# Side-chain replacements in a nanobody against a Streptomycetaceae oxidoreductase

The starting design was a 126-residue nanobody (VHH) that laid its CDR3 loop along a strand of the target, an oxidoreductase from Streptomycetaceae. All structures and binding changes described here were computed predictions, not experimental observations.

Target sequence: MDHVACRGGENFLKVWSHSGGRDSVDCYANRGRTNFGGWWVDRISTGNNDLIYYDENGDSVKIERWHDITFPNRPPKVSTIEIL

Starting nanobody: QVQLVESGGGPVEAGGSLRLSCAASGRTSSIKSWAWFRQAPGKEREFLSVLSWLNDYTSIADSVKGRFTMSRDPAKITVYLQMNGLKPEDTAVYYCAASKTFLIGSELRESDFDDWGQGTQVTVSS

Predicted complex (target, then binder):
């Protein structure tokens, strides 16, 4: 799993998150798993990737490719992300 | 574990309607997503619909969009498939499935689900 520049890549997994008053947008490519550091996730766009994420409550969430999901009320605090 | 029991299948004339039910028992607090699939004779199981507790997400397969609707009873551990405008091509065994994972997708697979019912037969006559 590679952390990549977001420019020019609609196919990338794209994650909007925040922590401590800061916002971040991160893009990922290729199969694999990485720690996400427990940031609050506001939006996910999966691009050409099947995603599973694990939150800090121990729940797993699978989001199929080509989906764009927003978490307006209770953003999950995400520990781990994985492109399947 | 979780046990799923489908009901409400049977014979119906083309153009008719049926409502299928799926009741869960056992360790039902583990269920995060519910789905309906069907299997026509000689075909693979076909994904129809998913309901996930995450963001009240639902999806319905294009082949039945506008005719089939998935819902749940907020007071019970039960999901439904409302089937309208039934056609002979809808003849199949209909299966309920459950997953411990919150699932978001429009083409989910059998391997995404942990528990399955035994199925209920729907037969649509012309």
């Amino acid at each position: 799993m590679d952390h990549v520049a977001c420019r020019g890549g609609e196919n990338f997994l794209k994650v909007w998150s925040h922590s401590g008053g800061r916002d971040s947008v991160d893009c990922y490519a290729n199969r694999g798993r990485t720690n996400f550091g427990g940031w609050w996730v506001d939006r996910i766009s999966t691009g050409n990737n099947d995603l599973i994420y694990y939150d800090e409550n121990g729940d797993s969430v699978k989001i199929e490719r080509w989906h764009d999901i927003t978490f307006p009320n209770r953003p999950p605090k995400v520990s781990t992300i994985e492109i399947l | 574990q979780v046990q799923l029991v489908e009901s409400g299948g049977g014979p119906v004339e083309a153009g008719g309607s049926l409502r299928l039910s799926c009741a869960a028992s056992g360790r039902t607090s583990s269920i995060k997503s519910w789905a309906w699939f069907r299997q026509a004779p000689g075909k693979e199981r076909e994904f129809l619909s998913v309901l996930s507790w995450l963001n009240d997400y639902t999806s319905i397969a294009d082949s039945v969009k506008g005719r089939f609707t998935m819902s749940r009873d907020p007071a019970k551990i039960t999901v439904y498939l409302q089937m309208n405008g039934l056609k002979p091509e809808d003849t199949a065994v209909y299966y309920c499935a459950a997953s411990k994972t919150f699932l978001i997708g429009s083409e989910l697979r059998e391997s995404d689900f942990d528990d399955w019912g035994q199925g209920t037969q729907v037969t649509v006559s012309s």

Residues are numbered sequentially along each chain, not by an antibody scheme. Binder F102 and I104 paired their backbones with target S60, K62 and E64, much as neighbouring strands do in a sheet, and the I104 side chain rested against target I63, H67 and I69. Binder T101 hydrogen-bonded to target S60, while binder D112 formed a salt bridge with target K62. From CDR2, L54 lay against target V61 and F71, and N55 hydrogen-bonded to the backbone of target T70.

## The CDR1 and CDR2 margins

Following Y57W in CDR2, the binder was predicted to bind more weakly than the starting design. The tyrosine had only grazed target H67, and the larger tryptophan merely brushed H67 and I69. The added bulk apparently bought no useful packing, and Y57 was retained.

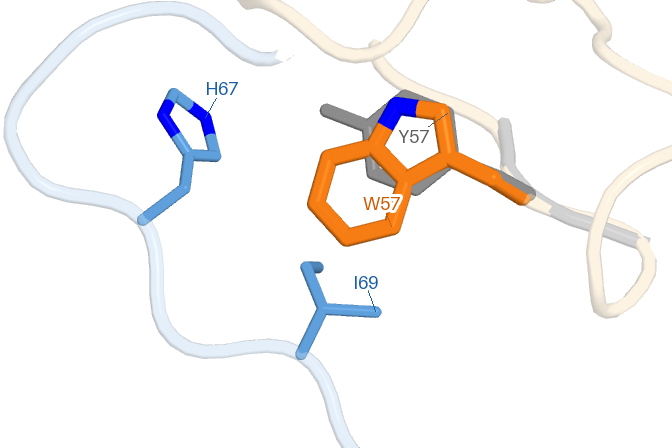
Y57W beside target H67 and I69, with the old side chain in gray, the new one in orange and target residues in blue. Only one of the repeated predictions is pictured each time, with dashes for its possible hydrogen bonds; the discussion ignores those that don't recur across predictions.

For K32Y in CDR1, the predicted binding outlook was strongly negative. The lysine had made glancing contact with target D59, whereas the variant could not be placed reliably on the target. A bulky neutral ring may have suited this acidic neighbour less than a flexible, positive side chain. The starting design remained the current lead.

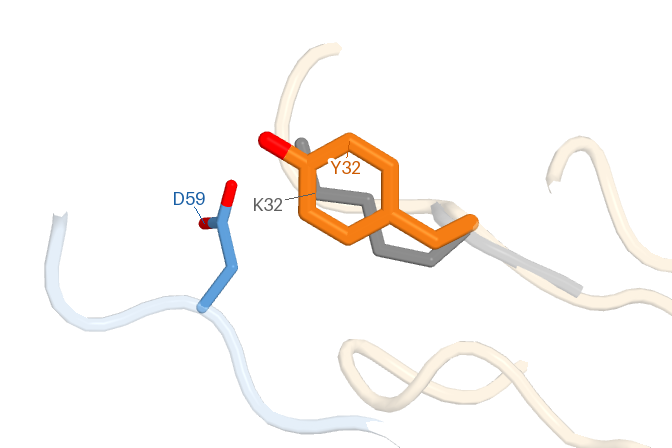
K32Y shown with target D59.

## The CDR3 strand and its neighbours

All told, the variant combining F102H, L108W and F113L in CDR3 was predicted to bind more strongly. H102 kept the backbone pairing and the contact with target V61 but no longer lay against D59. W108 packed against target K62, where leucine had only skimmed E64, and position 113 made no lasting contact in either form.

Elsewhere, binder K32 gained a salt bridge to target D59 and binder S106 a hydrogen bond to target E64. Binder I104 lost its packing with target H67, and binder E107 its backbone bond to E64. The broad tryptophan ring may have helped by covering the lysine's hydrocarbon stem, although no replacement was tested alone. All three were carried forward.

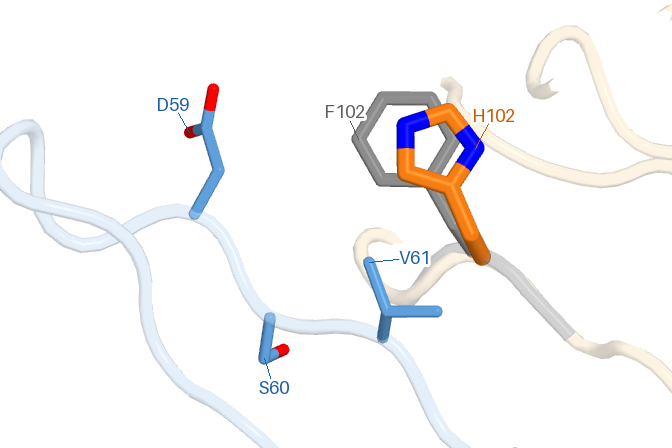
F102H shown with target D59, S60 and V61.

Following L103V in CDR3, the binder was expected to bind far more weakly than the current lead. Leucine had rested on target K62, and the valine variant had no dependable placement. The shorter, β-branched side chain may have been unable to reach that lysine. L103 was kept.

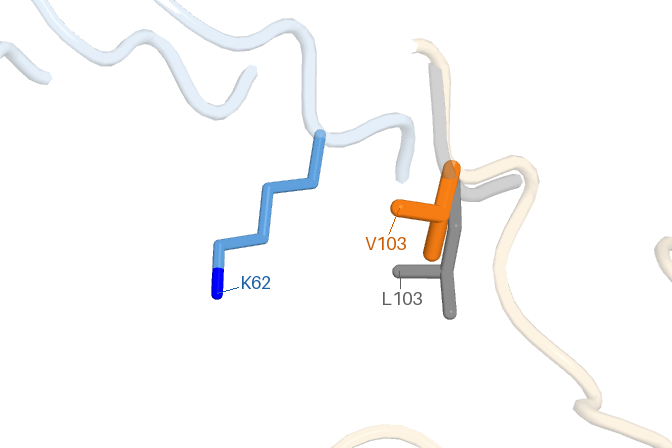
L103V shown with target K62.

For N55G, I104F and S106P together, the computed outlook was strongly negative, with no clear binding arrangement. Glycine removed the side chain that had bonded to target T70, phenylalanine enlarged the residue facing target I63 and I69, and proline lacked the hydroxyl and backbone NH with which serine could engage target E64. Any of these could have been responsible, and none was adopted.

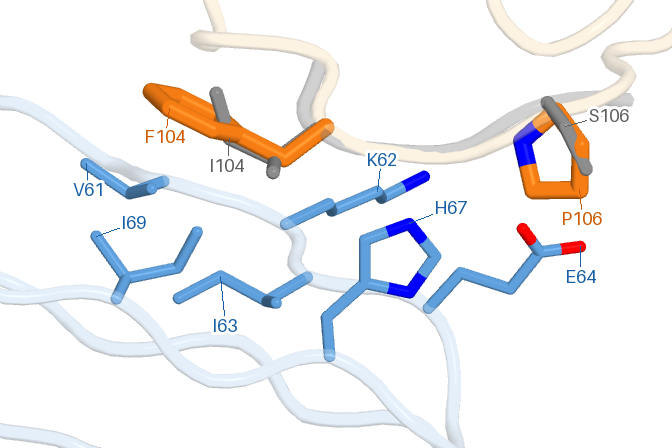
I104F and S106P, overlaid on the earlier design's pose, with target V61 to E64, H67 and I69.

Overall, the Y57F variant was predicted to bind about as well as the current lead. Both rings made only marginal contact with target H67, suggesting that the hydroxyl contributed little at this step. The current lead kept its tyrosine.

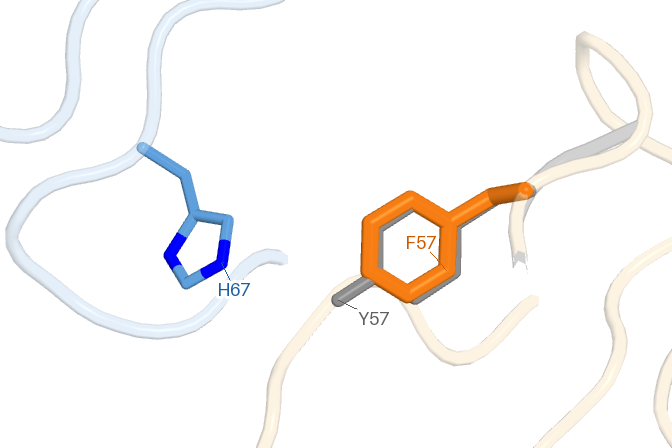
Y57F shown with target H67.

Following I104Y and G105R in CDR3, modelled binding was far weaker. Y104 preserved the backbone pairing and extended its packing to target V61, while R105 formed a salt bridge with target E64, which glycine had scarcely reached. Binder N55, Y57 and S106 also gained contacts, with target F71, I69 and H67 respectively. However, binder K32 lost its salt bridge to D59, L54 its packing with V61, and T101 its hydrogen bond to S60. The larger side chains may have shifted the binder at the expense of its existing fit, and both were discarded.

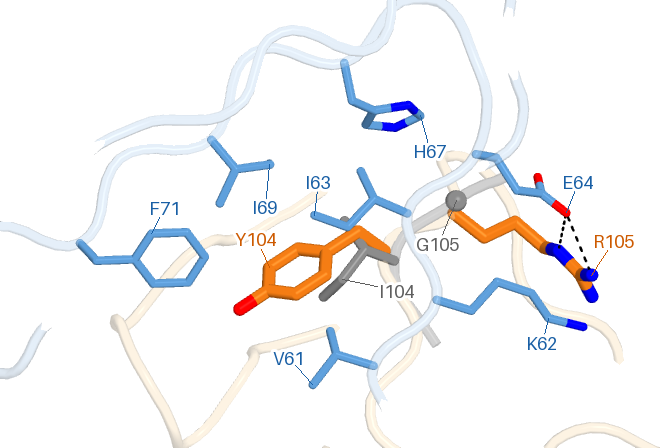
I104Y and G105R shown with target V61 to E64, H67, I69 and F71.

The predicted outlook for Y57R with I104L was strongly negative, and the pair was dropped. Arginine introduced a charge where tyrosine had grazed target H67, and leucine moved the branch point of the side chain facing target I63 and I69. No reliable complex emerged, and the effects of charge and shape could not be separated.

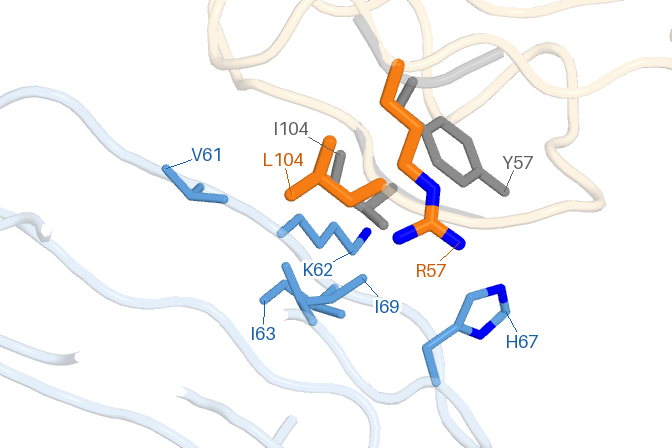
I104L and Y57R shown with target V61, K62, I63, H67 and I69.

Taken together, K32A, T101D and S106D were predicted to weaken binding greatly, leaving the binder's placement unresolved. Alanine could not sustain the salt bridge to target D59. The aspartates replaced a threonine that had nestled against target S60, V61 and K62 and a serine that had bonded to target E64. Repulsion from D59 and E64 was a plausible cause, and the current lead stood.

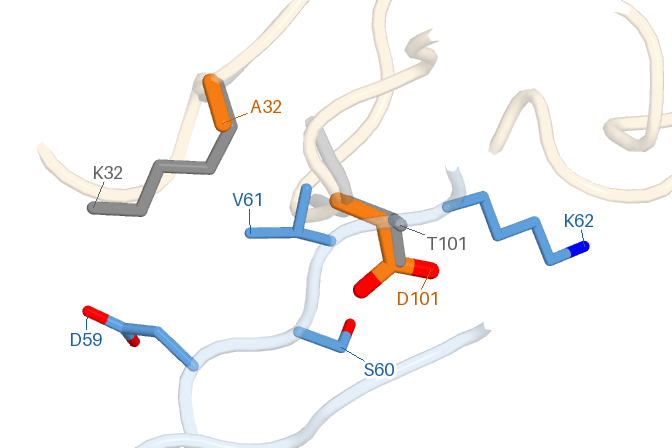
T101D and K32A, overlaid on the earlier design's pose, with target D59, S60, V61 and K62.

Following K100R, H102F and S106N in CDR3, the binder was predicted to bind far more weakly. R100, like the lysine, only skimmed target S60, and F102 regained packing with target D59. N106 kept the backbone bond to target E64 but lacked the one made by the serine side chain. These modest differences did not explain so large a decline. The replacements were set aside.

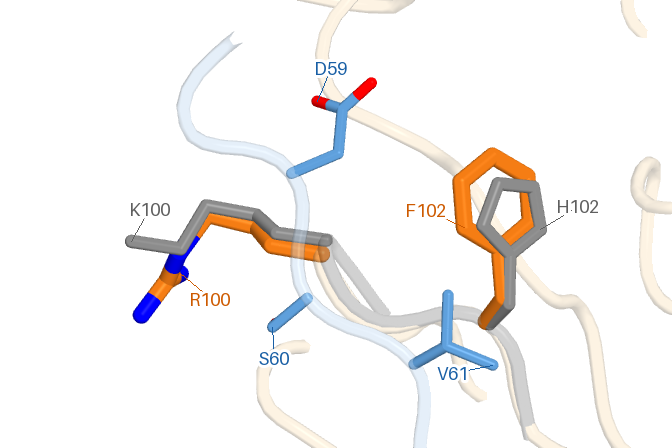
H102F and K100R shown with target D59, S60 and V61.

For I104V alone, the computed binding outlook was strongly negative. Valine retained both the backbone pairing with target K62 and E64 and the packing against I63 and I69, so no contact partner was lost. Being one carbon smaller, it probably filled this hydrophobic site less completely. I104 stayed in place.

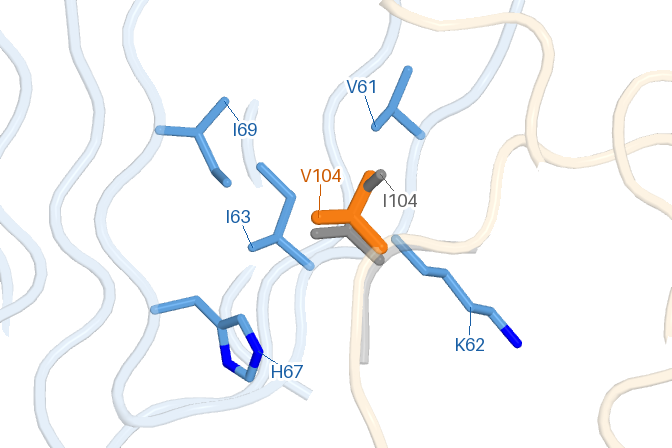
I104V shown with target V61, K62, I63, H67 and I69.

All told, the variant with W53L in CDR2 and H102T in CDR3 was expected to bind more strongly, and it became the current lead. Position 53 had no persistent target contact before or after, and T102 kept the backbone pairing and the packing with target V61. Binder K32 lost its salt bridge to target D59 and binder L54 its packing with V61, so the contacts did not account for the gain. Threonine's preference for extended strands may have helped, but its effect was not separated from that of W53L.

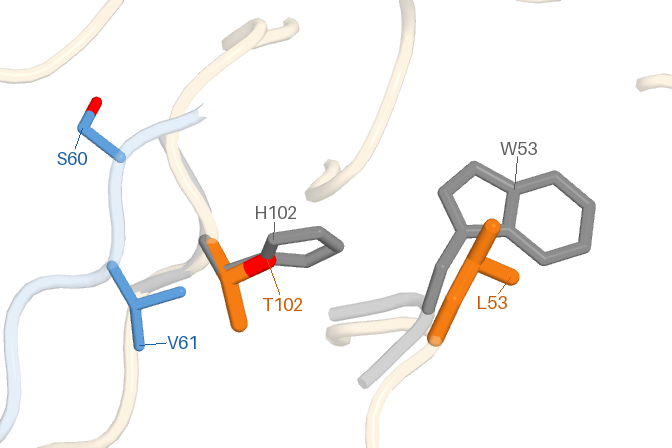
H102T and W53L shown with target S60 and V61.

Following N55G, T102H and S106P, predicted binding was far weaker, and no trustworthy pose was obtained. Histidine had already been accommodated beside target V61, whereas N55G and S106P had both appeared in an earlier variant that could not be placed. Disrupted hydrogen bonding to target T70 or E64 was therefore the likelier cause. The current lead was unchanged.

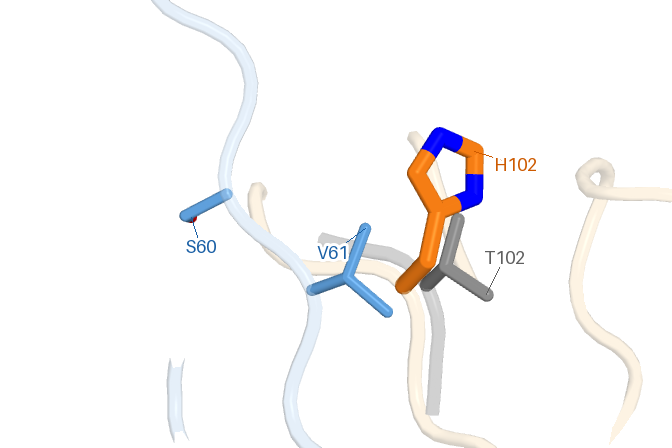
T102H shown with target S60 and V61.

## CDR3 around target K62 and E64

For E107S, the predicted binding outlook was positive. The binder's glutamate had sat close to target E64, placing like charges together, whereas the neutral serine made a backbone hydrogen bond to that residue. Binder W108 also gained packing against E64, although binder S106 lost its side-chain bond to it. Relief of charge repulsion probably explained the gain, and S107 was carried forward.

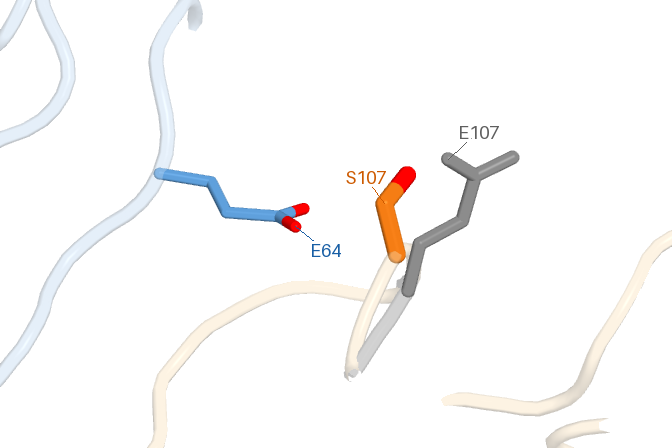
E107S shown with target E64.

Altogether, the G105R, S106Y and W108V variant was modelled as binding far more weakly. R105 and Y106 both lay against target E64, with Y106 also reaching H67 and the backbone of W66, and binder Y57 packed against H67. However, V108 gave up the tryptophan's contacts with target K62 and E64, binder S107 lost its bond to E64, and binder T101 came away from target V61. The new contacts apparently did not offset these losses, and the variant was not kept.

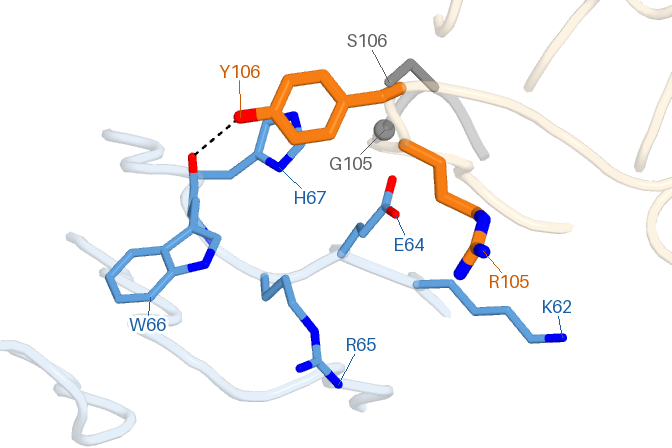
S106Y and G105R shown with target K62, E64, R65, W66 and H67.

Following Y57R, L103F and S106E, the binder was predicted to bind far more weakly. In the current lead, Y57 hydrogen-bonded to target H67, but R57 made no stable contact. F103 still rested on target K62, and E106 kept the backbone bond to target E64 while bringing a negative charge near it. Binder L54, N55 and I104 lost contacts with target F71, T70 and H67 respectively, suggesting that the CDR2 side had loosened. No single replacement could be blamed, and none was retained.

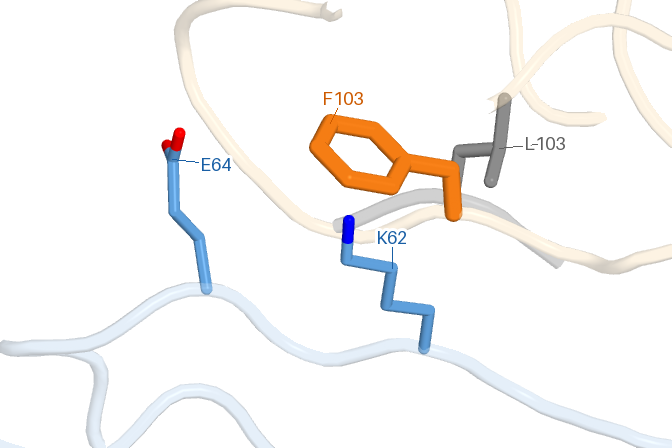
L103F shown with target K62 and E64.

## The interface as a whole

The best design was the one reached at the E107S step. It carried W53L, F102T, E107S, L108W and F113L, had a confidently modelled interface, and was predicted to bind far more strongly than the starting design.

Final nanobody: QVQLVESGGGPVEAGGSLRLSCAASGRTSSIKSWAWFRQAPGKEREFLSVLSLLNDYTSIADSVKGRFTMSRDPAKITVYLQMNGLKPEDTAVYYCAASKTTLIGSSWRESDLDDWGQGTQVTVSS

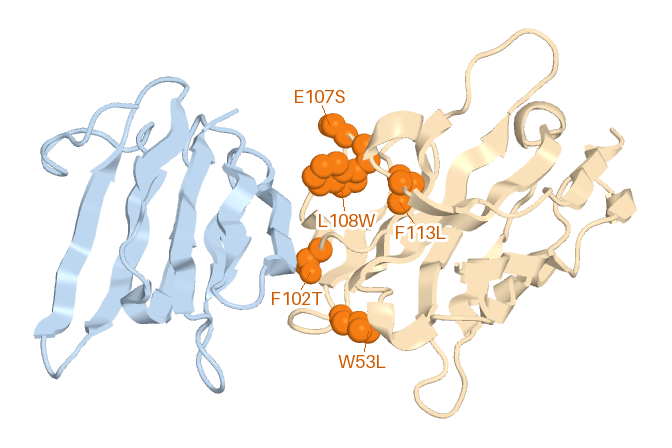
The final complex, with the target in pale blue, the binder in pale orange and side chains that differ from the start as orange spheres.

The predictions favored a CDR3 that paired its backbone, through positions 102 and 104, with the target strand from S60 to E64. The clearest side-chain preferences were leucine at binder position 103, against target K62, and isoleucine at 104, against target I63 and I69. Valine was very costly at either, and no variant that replaced I104 did well. Near target E64, neutral serine was preferred to glutamate at binder position 107.

Evidence from combined replacements was less direct, but it favored threonine at binder positions 101 and 102, serine at 106, tryptophan at 108 and asparagine at 55. Tyrosine or phenylalanine served better than tryptophan at 57. The salt bridge from binder D112 to target K62 was present in both the starting and final designs, but D112 was never varied. The predictions argued against tyrosine at binder position 32, acidic side chains near target D59 and E64, and bulky additions at 104 to 106 that gained contacts while displacing established ones.